Interviewer: The target is a START-like domain-containing protein from unclassified Prevotella.

Target sequence: MKKEKITIEHLLSSNSPSIIWDIVGTVHGWACWLADEVTQDQDEITFVWGKVWSHHEIRKAKLISCKNFNAIRIRWEDEEDLEAFVEIKMERTDLTGHYMLIITDFAEPNDMEQLENIWQDNLTRLHQATGL

Starting nanobody, numbered sequentially: QVQLVESGGGLVQAGGSLRLSCAASRSLLFLLAIGWYRQAPGKQRELVADITSRGKTNYADSVKGRFTIARDNAKNTAYLQMNSLKPEDTAVYYCNALDPGSKGSDLWGQGTQVTVSS

A model of the two together, with the target as the first chain:
């Protein structure tokens, strides 16, 4: 079943591209708000939720592209839809000099609201943990 | 944030069976690993079984062969089938599911009591 694209936009509280990218565009930054651990070996990125001594989930993704201070795109290794990916992009707004975070993800039509809710929860955590 | 409610506990004689349920407020299609834990009076909470989003299971040695964990994504419910129950299985049983939108949450419900009489 083909998935449909969802786009989530989040206005960031910072105009410092290096601070923003360090948190939203790197694996160590993702550990602040997306998962409990995130590590990278070449183009393989490993996400861990939970603790290894308790129930936990390990999920792996392939790095598709990364342009520093711009966008990082990954694809889950268990993804069956060849067109689906996850992308985190930062974009400077022309009006205020602040940055917009633009998230692209994919879900089947019936699941899109729940995926959006998960991203909104993660974005709340981003703000609470980092001020962004 | 996901909410989880345990049910299905009760009093049962040794050798009997119970099936615990863990109902989720978020679709199980989007939840990650689910773990069943138990805590007997005066003891630390221990993991007895878990199941990943892809169906990979793990069991504590003390329950292997007797307990089976499953998830039913259509009913937003995870189950712990407990067979050949022993008095040492007596505990309050809790479930916890990892929510990708709630990194590091340690939220526990009230649990469900399982009492196995000899």
């Amino acid at each position: 079943m083909k998935k449909e694209k969802i786009t989530i936009e989040h206005l960031l509280s910072s105009n410092s591209p290096s601070i923003i990218w360090d948190i939203v565009g790197t694996v160590h930054g993702w550990a602040c708000w997306l998962a409990d651990e995130v590590t990278q070996d070449q183009d393989e990125i490993t996400f861990v939720w939970g603790k290894v001594w308790s129930h936990h989930e390990i999920r792996k993704a392939k790095l598709i592209s990364c342009k520093n201070f711009n966008a990082i795109r990954i694809r889950w290794e268990d993804e069956e839809d060849l067109e689906a990916f996850v992308e985190i992009k930062m974009e400077r707004t022309d009006l205020t000099g602040h940055y917009m975070l633009i998230i692209t993800d994919f879900a089947e039509p019936n699941d899109m609201e729940q995926l959006e809710n998960i991203w909104q929860d993660n974005l709340t955590r981003l703000h609470q943990a980092t001020g962004l | 944030q996901v909410q989880l409610v345990e049910s299905g506990g009760g009093l049962v004689q040794a050798g009997g069976s119970l099936r615990l349920s863990c109902a989720a407020s978020r679709s199980l299609l989007f939840l990650l690993a689910i773990g069943w834990y138990r805590q007997a009076p005066g003891k630390q909470r221990e993991l007895v079984a878990d199941i990943t989003s892809r169906g990979k299971t793990n069991y504590a040695d003390s329950v292997k062969g007797r307990f089976t964990i499953a998830r039913d994504n259509a009913k937003n419910t995870a189950y712990l089938q407990m067979n050949s129950l022993k008095p040492e299985d007596t505990a309050v049983y809790y479930c916890n599911a990892l929510d990708p939108g709630s990194k590091g949450s340690d939220l526990w419900g009230q649990g469900t009591q399982v009492t196995v009489s000899s």

Designer: The structures and binding effects are computed, not measured, and may be mistaken.

Interviewer: The first mutant makes G101Y and S102K in the binder's CDR3. What happens?

Designer: Gly101 grazes the target's Ile118, Asp121 and Asn122, and Ser102 brushes Asn122 and Arg125. The pair gives a predicted loss. No reliable pose emerges, so the cause is unclear.

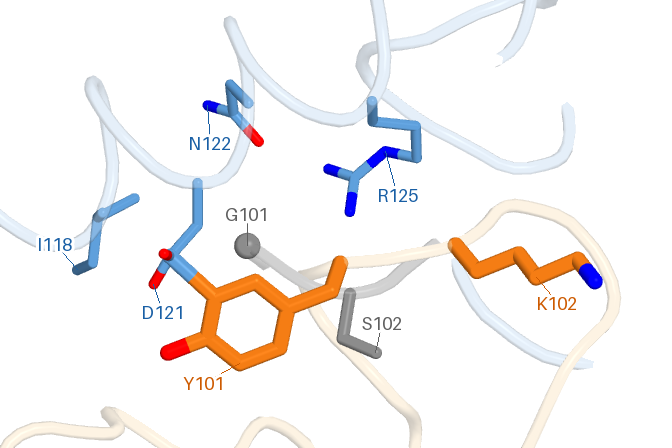
G101Y and S102K near Ile118, Asp121, Asn122 and Arg125, with old side chains gray, new ones orange and target residues blue. Here and below, any dashes link polar atoms that lie close in one sampled model; the description keeps to bonds found in a majority of the models.

Interviewer: And S102K alone?

Designer: Replacing just that lightly touching serine brings a large predicted loss, again without a dependable pose. Perhaps this loop cannot place lysine comfortably near the target's positive Arg125.

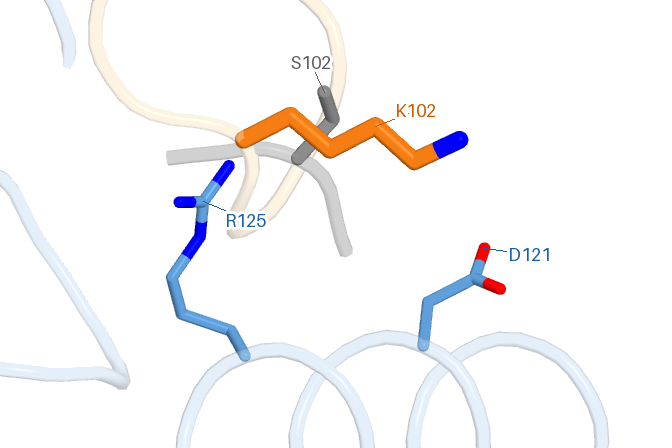
S102K beside target Asp121 and Arg125.

Interviewer: What about P100I, next door?

Designer: Pro100 rests against the target's Trp49 and Ile118, and its backbone hydrogen-bonds to Asn122. The mutant underperforms in silico. Isoleucine keeps the nonpolar contacts but drops that bond, and binder Arg26 loses its salt bridge to target Asp121, suggesting a shifted fit.

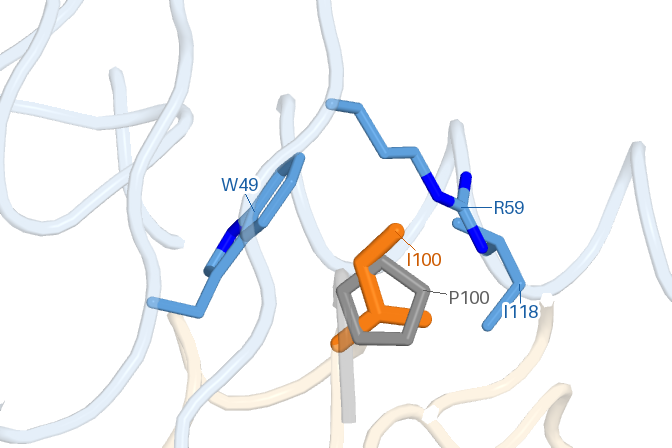
P100I with target Trp49, Arg59 and Ile118.

Interviewer: Suppose P100I, G101Y and S102K come together.

Designer: They replace the proline against target Trp49 and Ile118 and its loosely engaged neighbors. This mutant is predicted to bind far more tightly and becomes the template, as each new best design does. Ile100 touches Ile118. Tyr101 nestles among the target's Leu34, Trp76 and Trp119, hydrogen-bonding to Trp76, Asp105 and, through its backbone, Asn122. Binder Lys102 and Lys103 form backbone bonds with target Leu34 and Trp33. Since the separate pieces fare poorly, I infer that removing proline lets the loop reshape and seat the tyrosine.

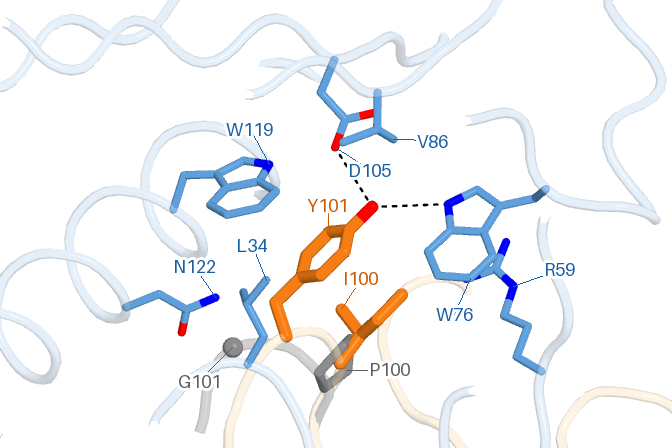
G101Y and P100I near target Leu34, Trp76, Asp105 and Trp119, with the old binder laid onto the new pose.

Interviewer: How does S27R fare in CDR1?

Designer: Ser27 makes a backbone hydrogen bond to target Gln114. Predicted binding is essentially unchanged, so serine stays. Arginine keeps that bond and adds a salt bridge to Asp111, which may only offset the cost of ordering and desolvating a long, charged side chain.

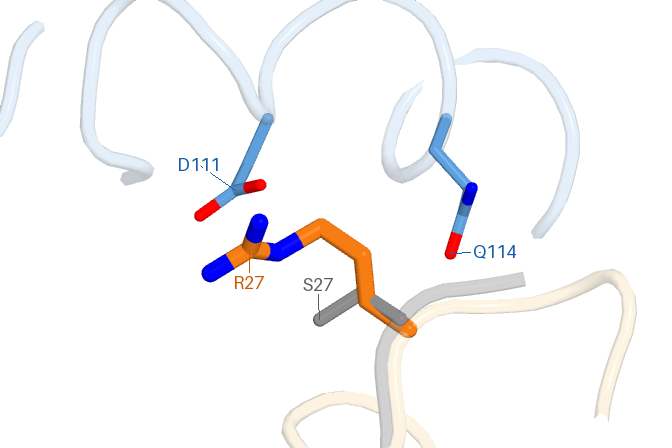
S27R with target Asp111 and Gln114.

Interviewer: And F30L with Y101M?

Designer: CDR1's Phe30 covers the target's Asp111, Gln114, Leu115 and Ile118, while Tyr101 occupies the site by Trp76 and Asp105. The predicted loss is large, with no trustworthy pose. Both rings and a hydroxyl disappear, plausibly weakening both patches, but I cannot divide the blame.

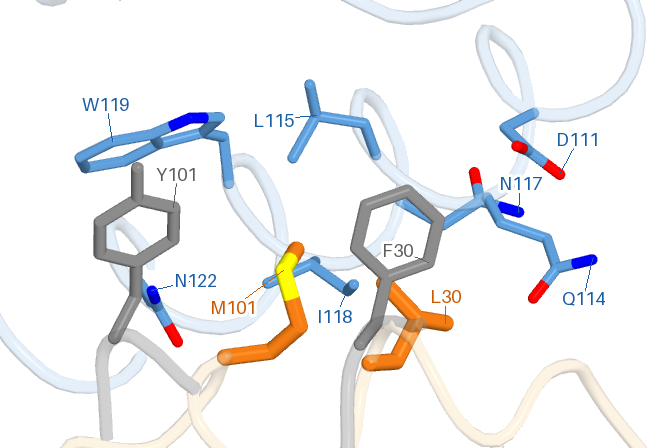
Y101M and F30L near target Leu115, Ile118 and Trp119, with the mutant laid onto the earlier pose.

Interviewer: What does S53Y do in CDR2?

Designer: Ser53 hydrogen-bonds to target Glu57 through both backbone and side chain. The mutant underperforms badly in silico. Only the backbone bond survives, probably because tyrosine holds its hydroxyl too far out.

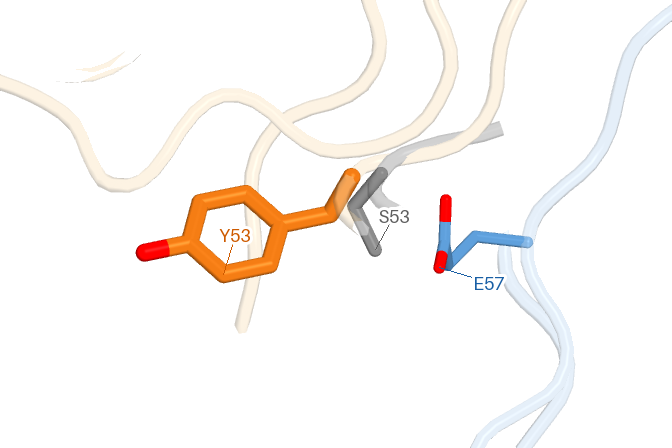
S53Y beside target Glu57.

Interviewer: What about L32A plus T52I?

Designer: CDR1's Leu32 leans on target Trp49 and Glu57, and CDR2's Thr52 skims His56 and Glu57. Predicted binding is much weaker, and the pose is uncertain. Lost leucine packing or a greasier neighbor for Glu57 could be responsible.

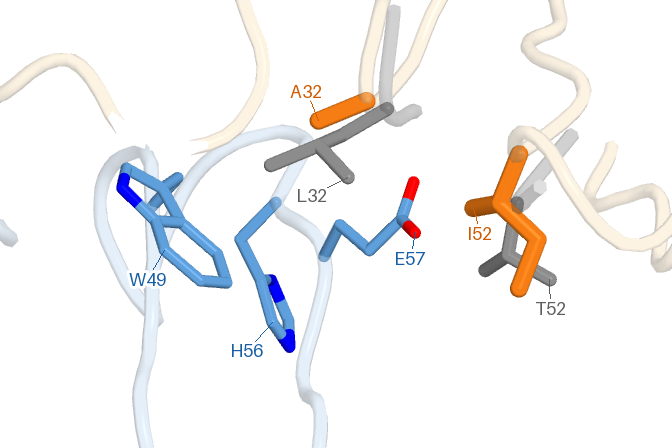
L32A and T52I with target Trp49, His56 and Glu57.

Interviewer: And A33Y, T52N and D99W together?

Designer: CDR1's Ala33 touches target His56 and bonds to Glu57 through its backbone. Thr52 skims those residues, and CDR3's Asp99 hardly reaches Trp49. This is a large predicted loss. Without a settled pose, crowding by the new rings is only a guess.

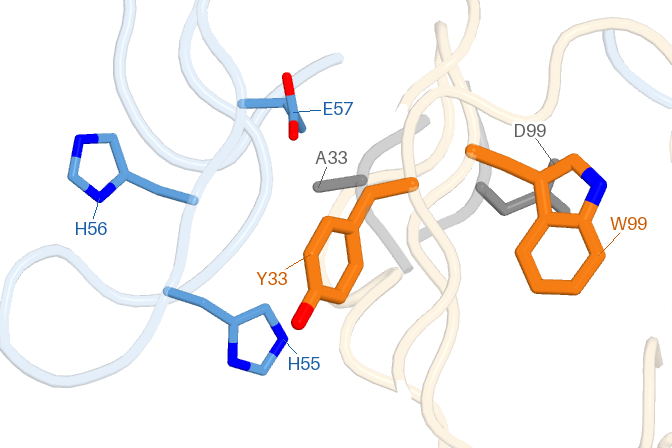
A33Y and D99W near target His55, His56 and Glu57.

Interviewer: How about D50N, K102L and G104S?

Designer: CDR2's Asp50 meets target His55. In CDR3, Lys102 pairs backbones with Leu34 and lies against Arg125, while Gly104's backbone bonds to Asp36. The combination strongly underperforms in silico. Asn50 retains His55 and Ser104 adds a bond to Asp36, but Leu102 moves toward Asp121 and Asn122, losing the Leu34 pairing. Binder Ala33 also loses its contacts, so the damage may extend beyond CDR3.

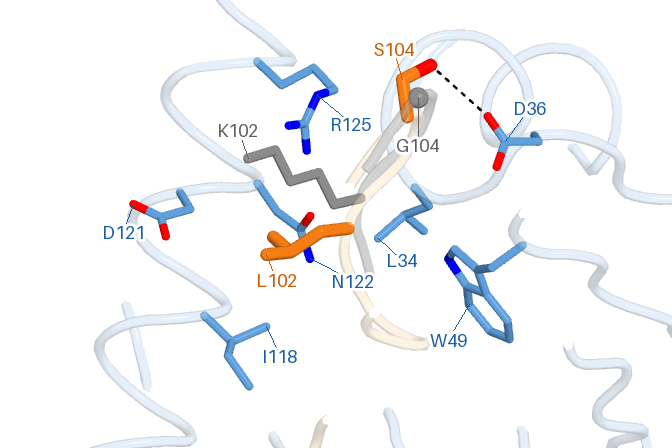
K102L and G104S with target Leu34, Asp36, Asp121, Asn122 and Arg125.

Interviewer: What happens with K102P alone?

Designer: It replaces the same lysine, whose backbone pairs with target Leu34. The mutant is predicted to bind far more weakly and has no convincing pose. Proline lacks an amide hydrogen and restricts the backbone, either of which could upset that pairing.

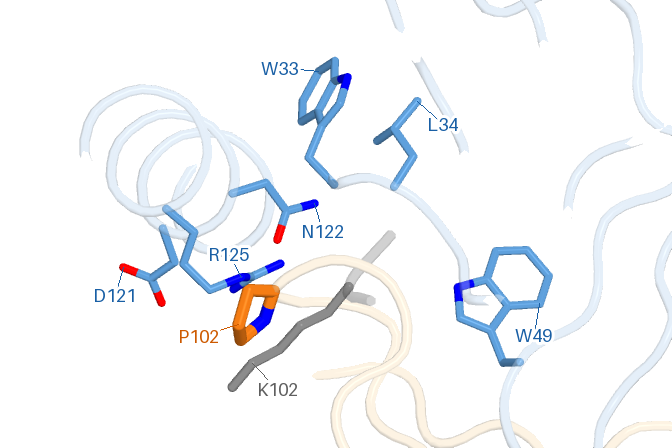
K102P near target Trp33, Leu34 and Arg125, with the mutant laid onto the earlier pose.

Interviewer: And D99T?

Designer: Asp99 only brushes target Trp49. The edit yields a predicted gain and joins the template. Threonine is equally peripheral, so its own contacts offer no explanation. However, binder Ile100 now touches target Arg59, and Tyr101 sits more snugly against Asp105, hinting at a better-settled loop.

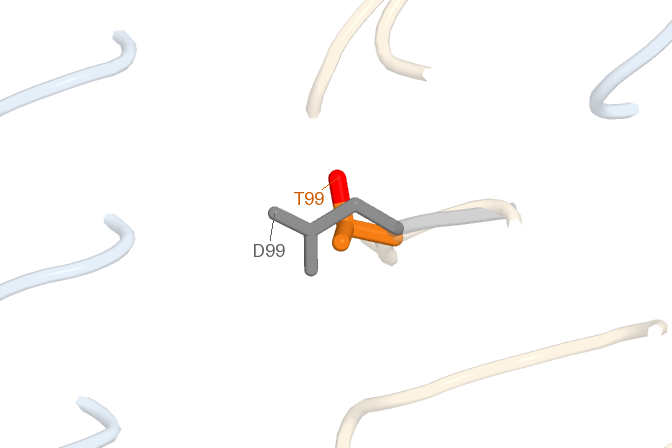
D99T, with no target residue close enough to draw.

Interviewer: What about D50L with A97Q?

Designer: Asp50 contacts target His55, which CDR3's Ala97 just grazes. The predicted loss is large, and no clear pose forms. His55's surroundings may dislike losing a polar neighbor or gaining bulk, but the edits are not separated.

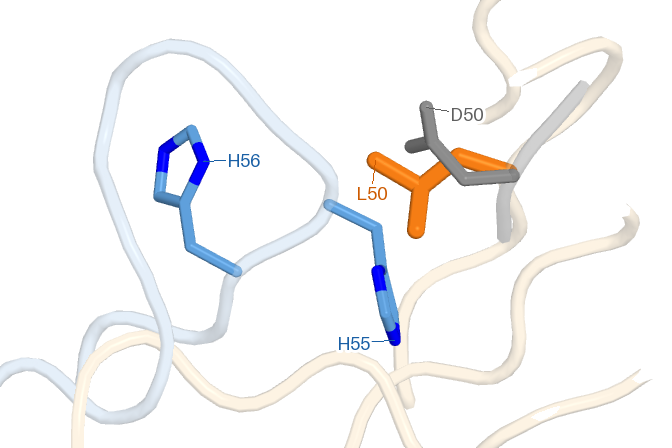
D50L near target His55 and His56, with the mutant laid onto the earlier pose.

Interviewer: How do L29S and A33S fare in CDR1?

Designer: Leu29 lies against target Asp111, while Ala33 meets His56 and Glu57. This mutant outperforms the template in silico and replaces it. Ser29 hydrogen-bonds to Asp111, and Ser33 adds His55 while keeping alanine's contacts. Small hydroxyl groups seem suited to these polar spots, though either edit could carry the gain.

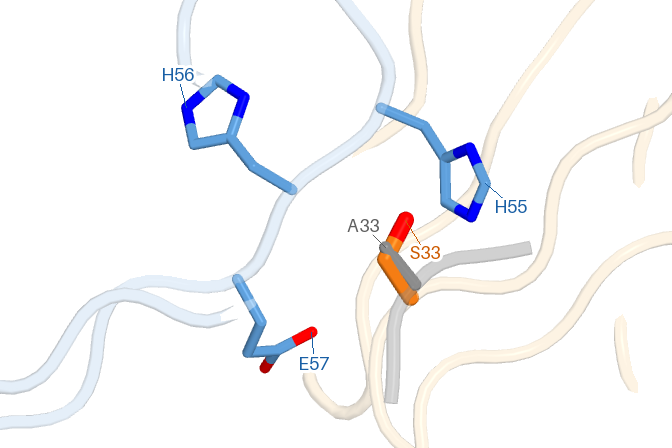
A33S with target His55, His56 and Glu57.

Interviewer: What does Y101F do?

Designer: Tyr101 sits among the target's Leu34, Trp76, Leu115, Ile118 and Trp119, with side-chain hydrogen bonds to Trp76 and Asp105. Removing its hydroxyl causes a large predicted loss. Phenylalanine still occupies the pocket, but those bonds vanish, as does binder Lys103's backbone pairing with target Trp33. The pocket apparently needs a polar tip on the ring.

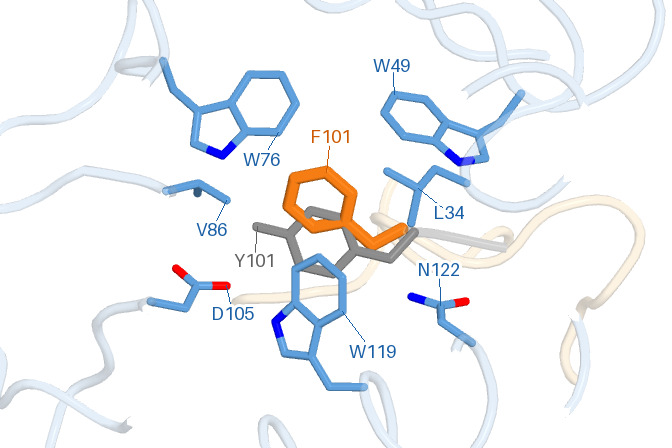
Y101F among target Leu34, Trp76, Val86, Asp105 and Trp119.

Interviewer: And L32Y?

Designer: Leu32 rests on target Trp49 and Glu57. The mutant is predicted to bind much more weakly. Tyrosine finds no lasting contact, binder Ser33 loses its bond to Glu57, and framework Tyr37 loses its bond to His55. The ring probably fits poorly and displaces its neighbors.

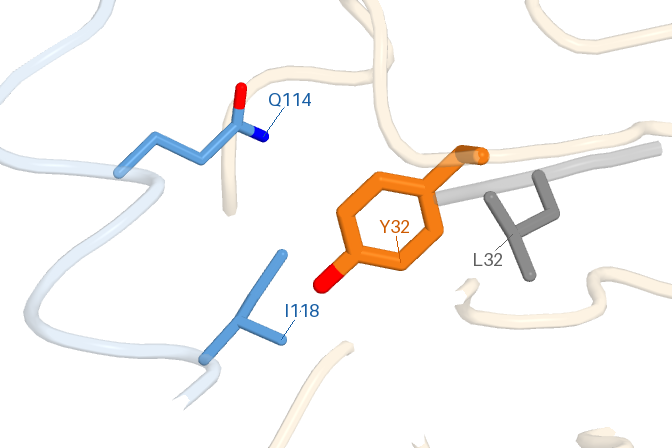
L32Y with target Gln114 and Ile118, the old binder laid onto the new pose.

Interviewer: What about Y101R with K102V?

Designer: Tyr101 fills its pocket, and Lys102 now forms a salt bridge to target Asp121 alongside its Leu34 pairing. The pair underperforms heavily in silico. Arg101 makes a salt bridge to Asp105 but approaches positive Arg59 and gives up Leu34 and Trp119. Val102 touches only Ile118. The new charge pair seemingly cannot repay those combined losses.

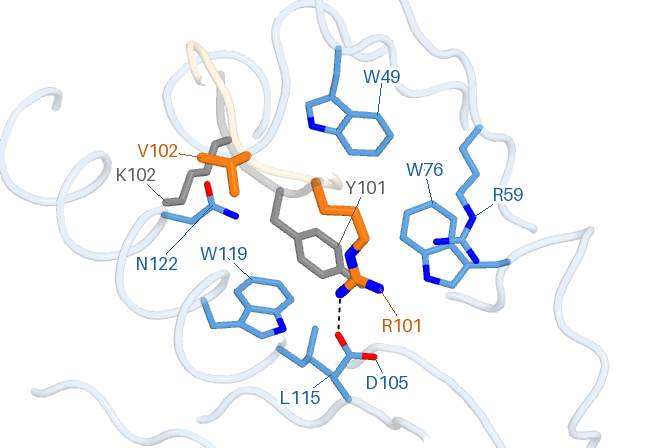
Y101R and K102V with target Trp49, Arg59, Trp76, Asp105 and Trp119.

Interviewer: Which design comes out best overall?

Designer: The template carrying L29S, A33S, D99T, P100I, G101Y and S102K. It has a confidently modelled interface and is predicted to bind far more tightly than the start.

Final sequence: QVQLVESGGGLVQAGGSLRLSCAASRSLSFLLSIGWYRQAPGKQRELVADITSRGKTNYADSVKGRFTIARDNAKNTAYLQMNSLKPEDTAVYYCNALTIYKKGSDLWGQGTQVTVSS

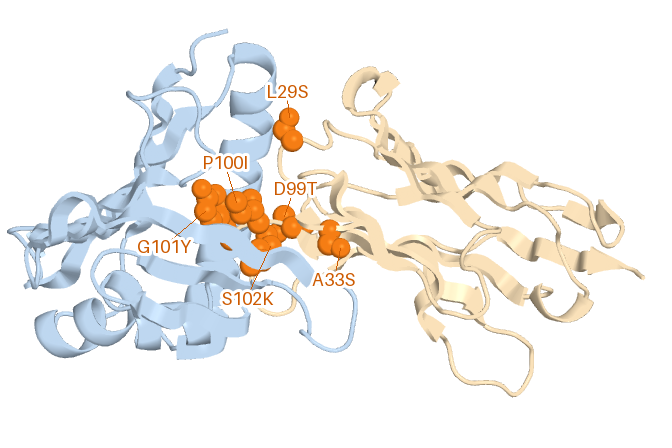
The final complex, target pale blue and binder pale orange, with side chains changed from the start as orange spheres.

Interviewer: So what does this target want from a binder?

Designer: The predictions favor a CDR3 tyrosine at 101, its ring among the target's tryptophans and its hydroxyl bonding to Trp76 and Asp105. It comes with Ile100 and Lys102, a backbone able to pair with target Trp33 and Leu34, and threonine over aspartate at 99.

Elsewhere, they favor keeping binder Phe30 against the helix bearing Ile118, Leu32 against Trp49, and small polar residues at 29, 33 and 53 facing Asp111, His55 and Glu57. Binder Tyr37, Asp50, Asn96 and Leu98 surround target His55, though none is tested alone.

They disfavor tyrosine at 32 or 53, proline at 102 and removing Tyr101's hydroxyl. An added salt bridge guarantees nothing, and neighboring loop edits are best judged together.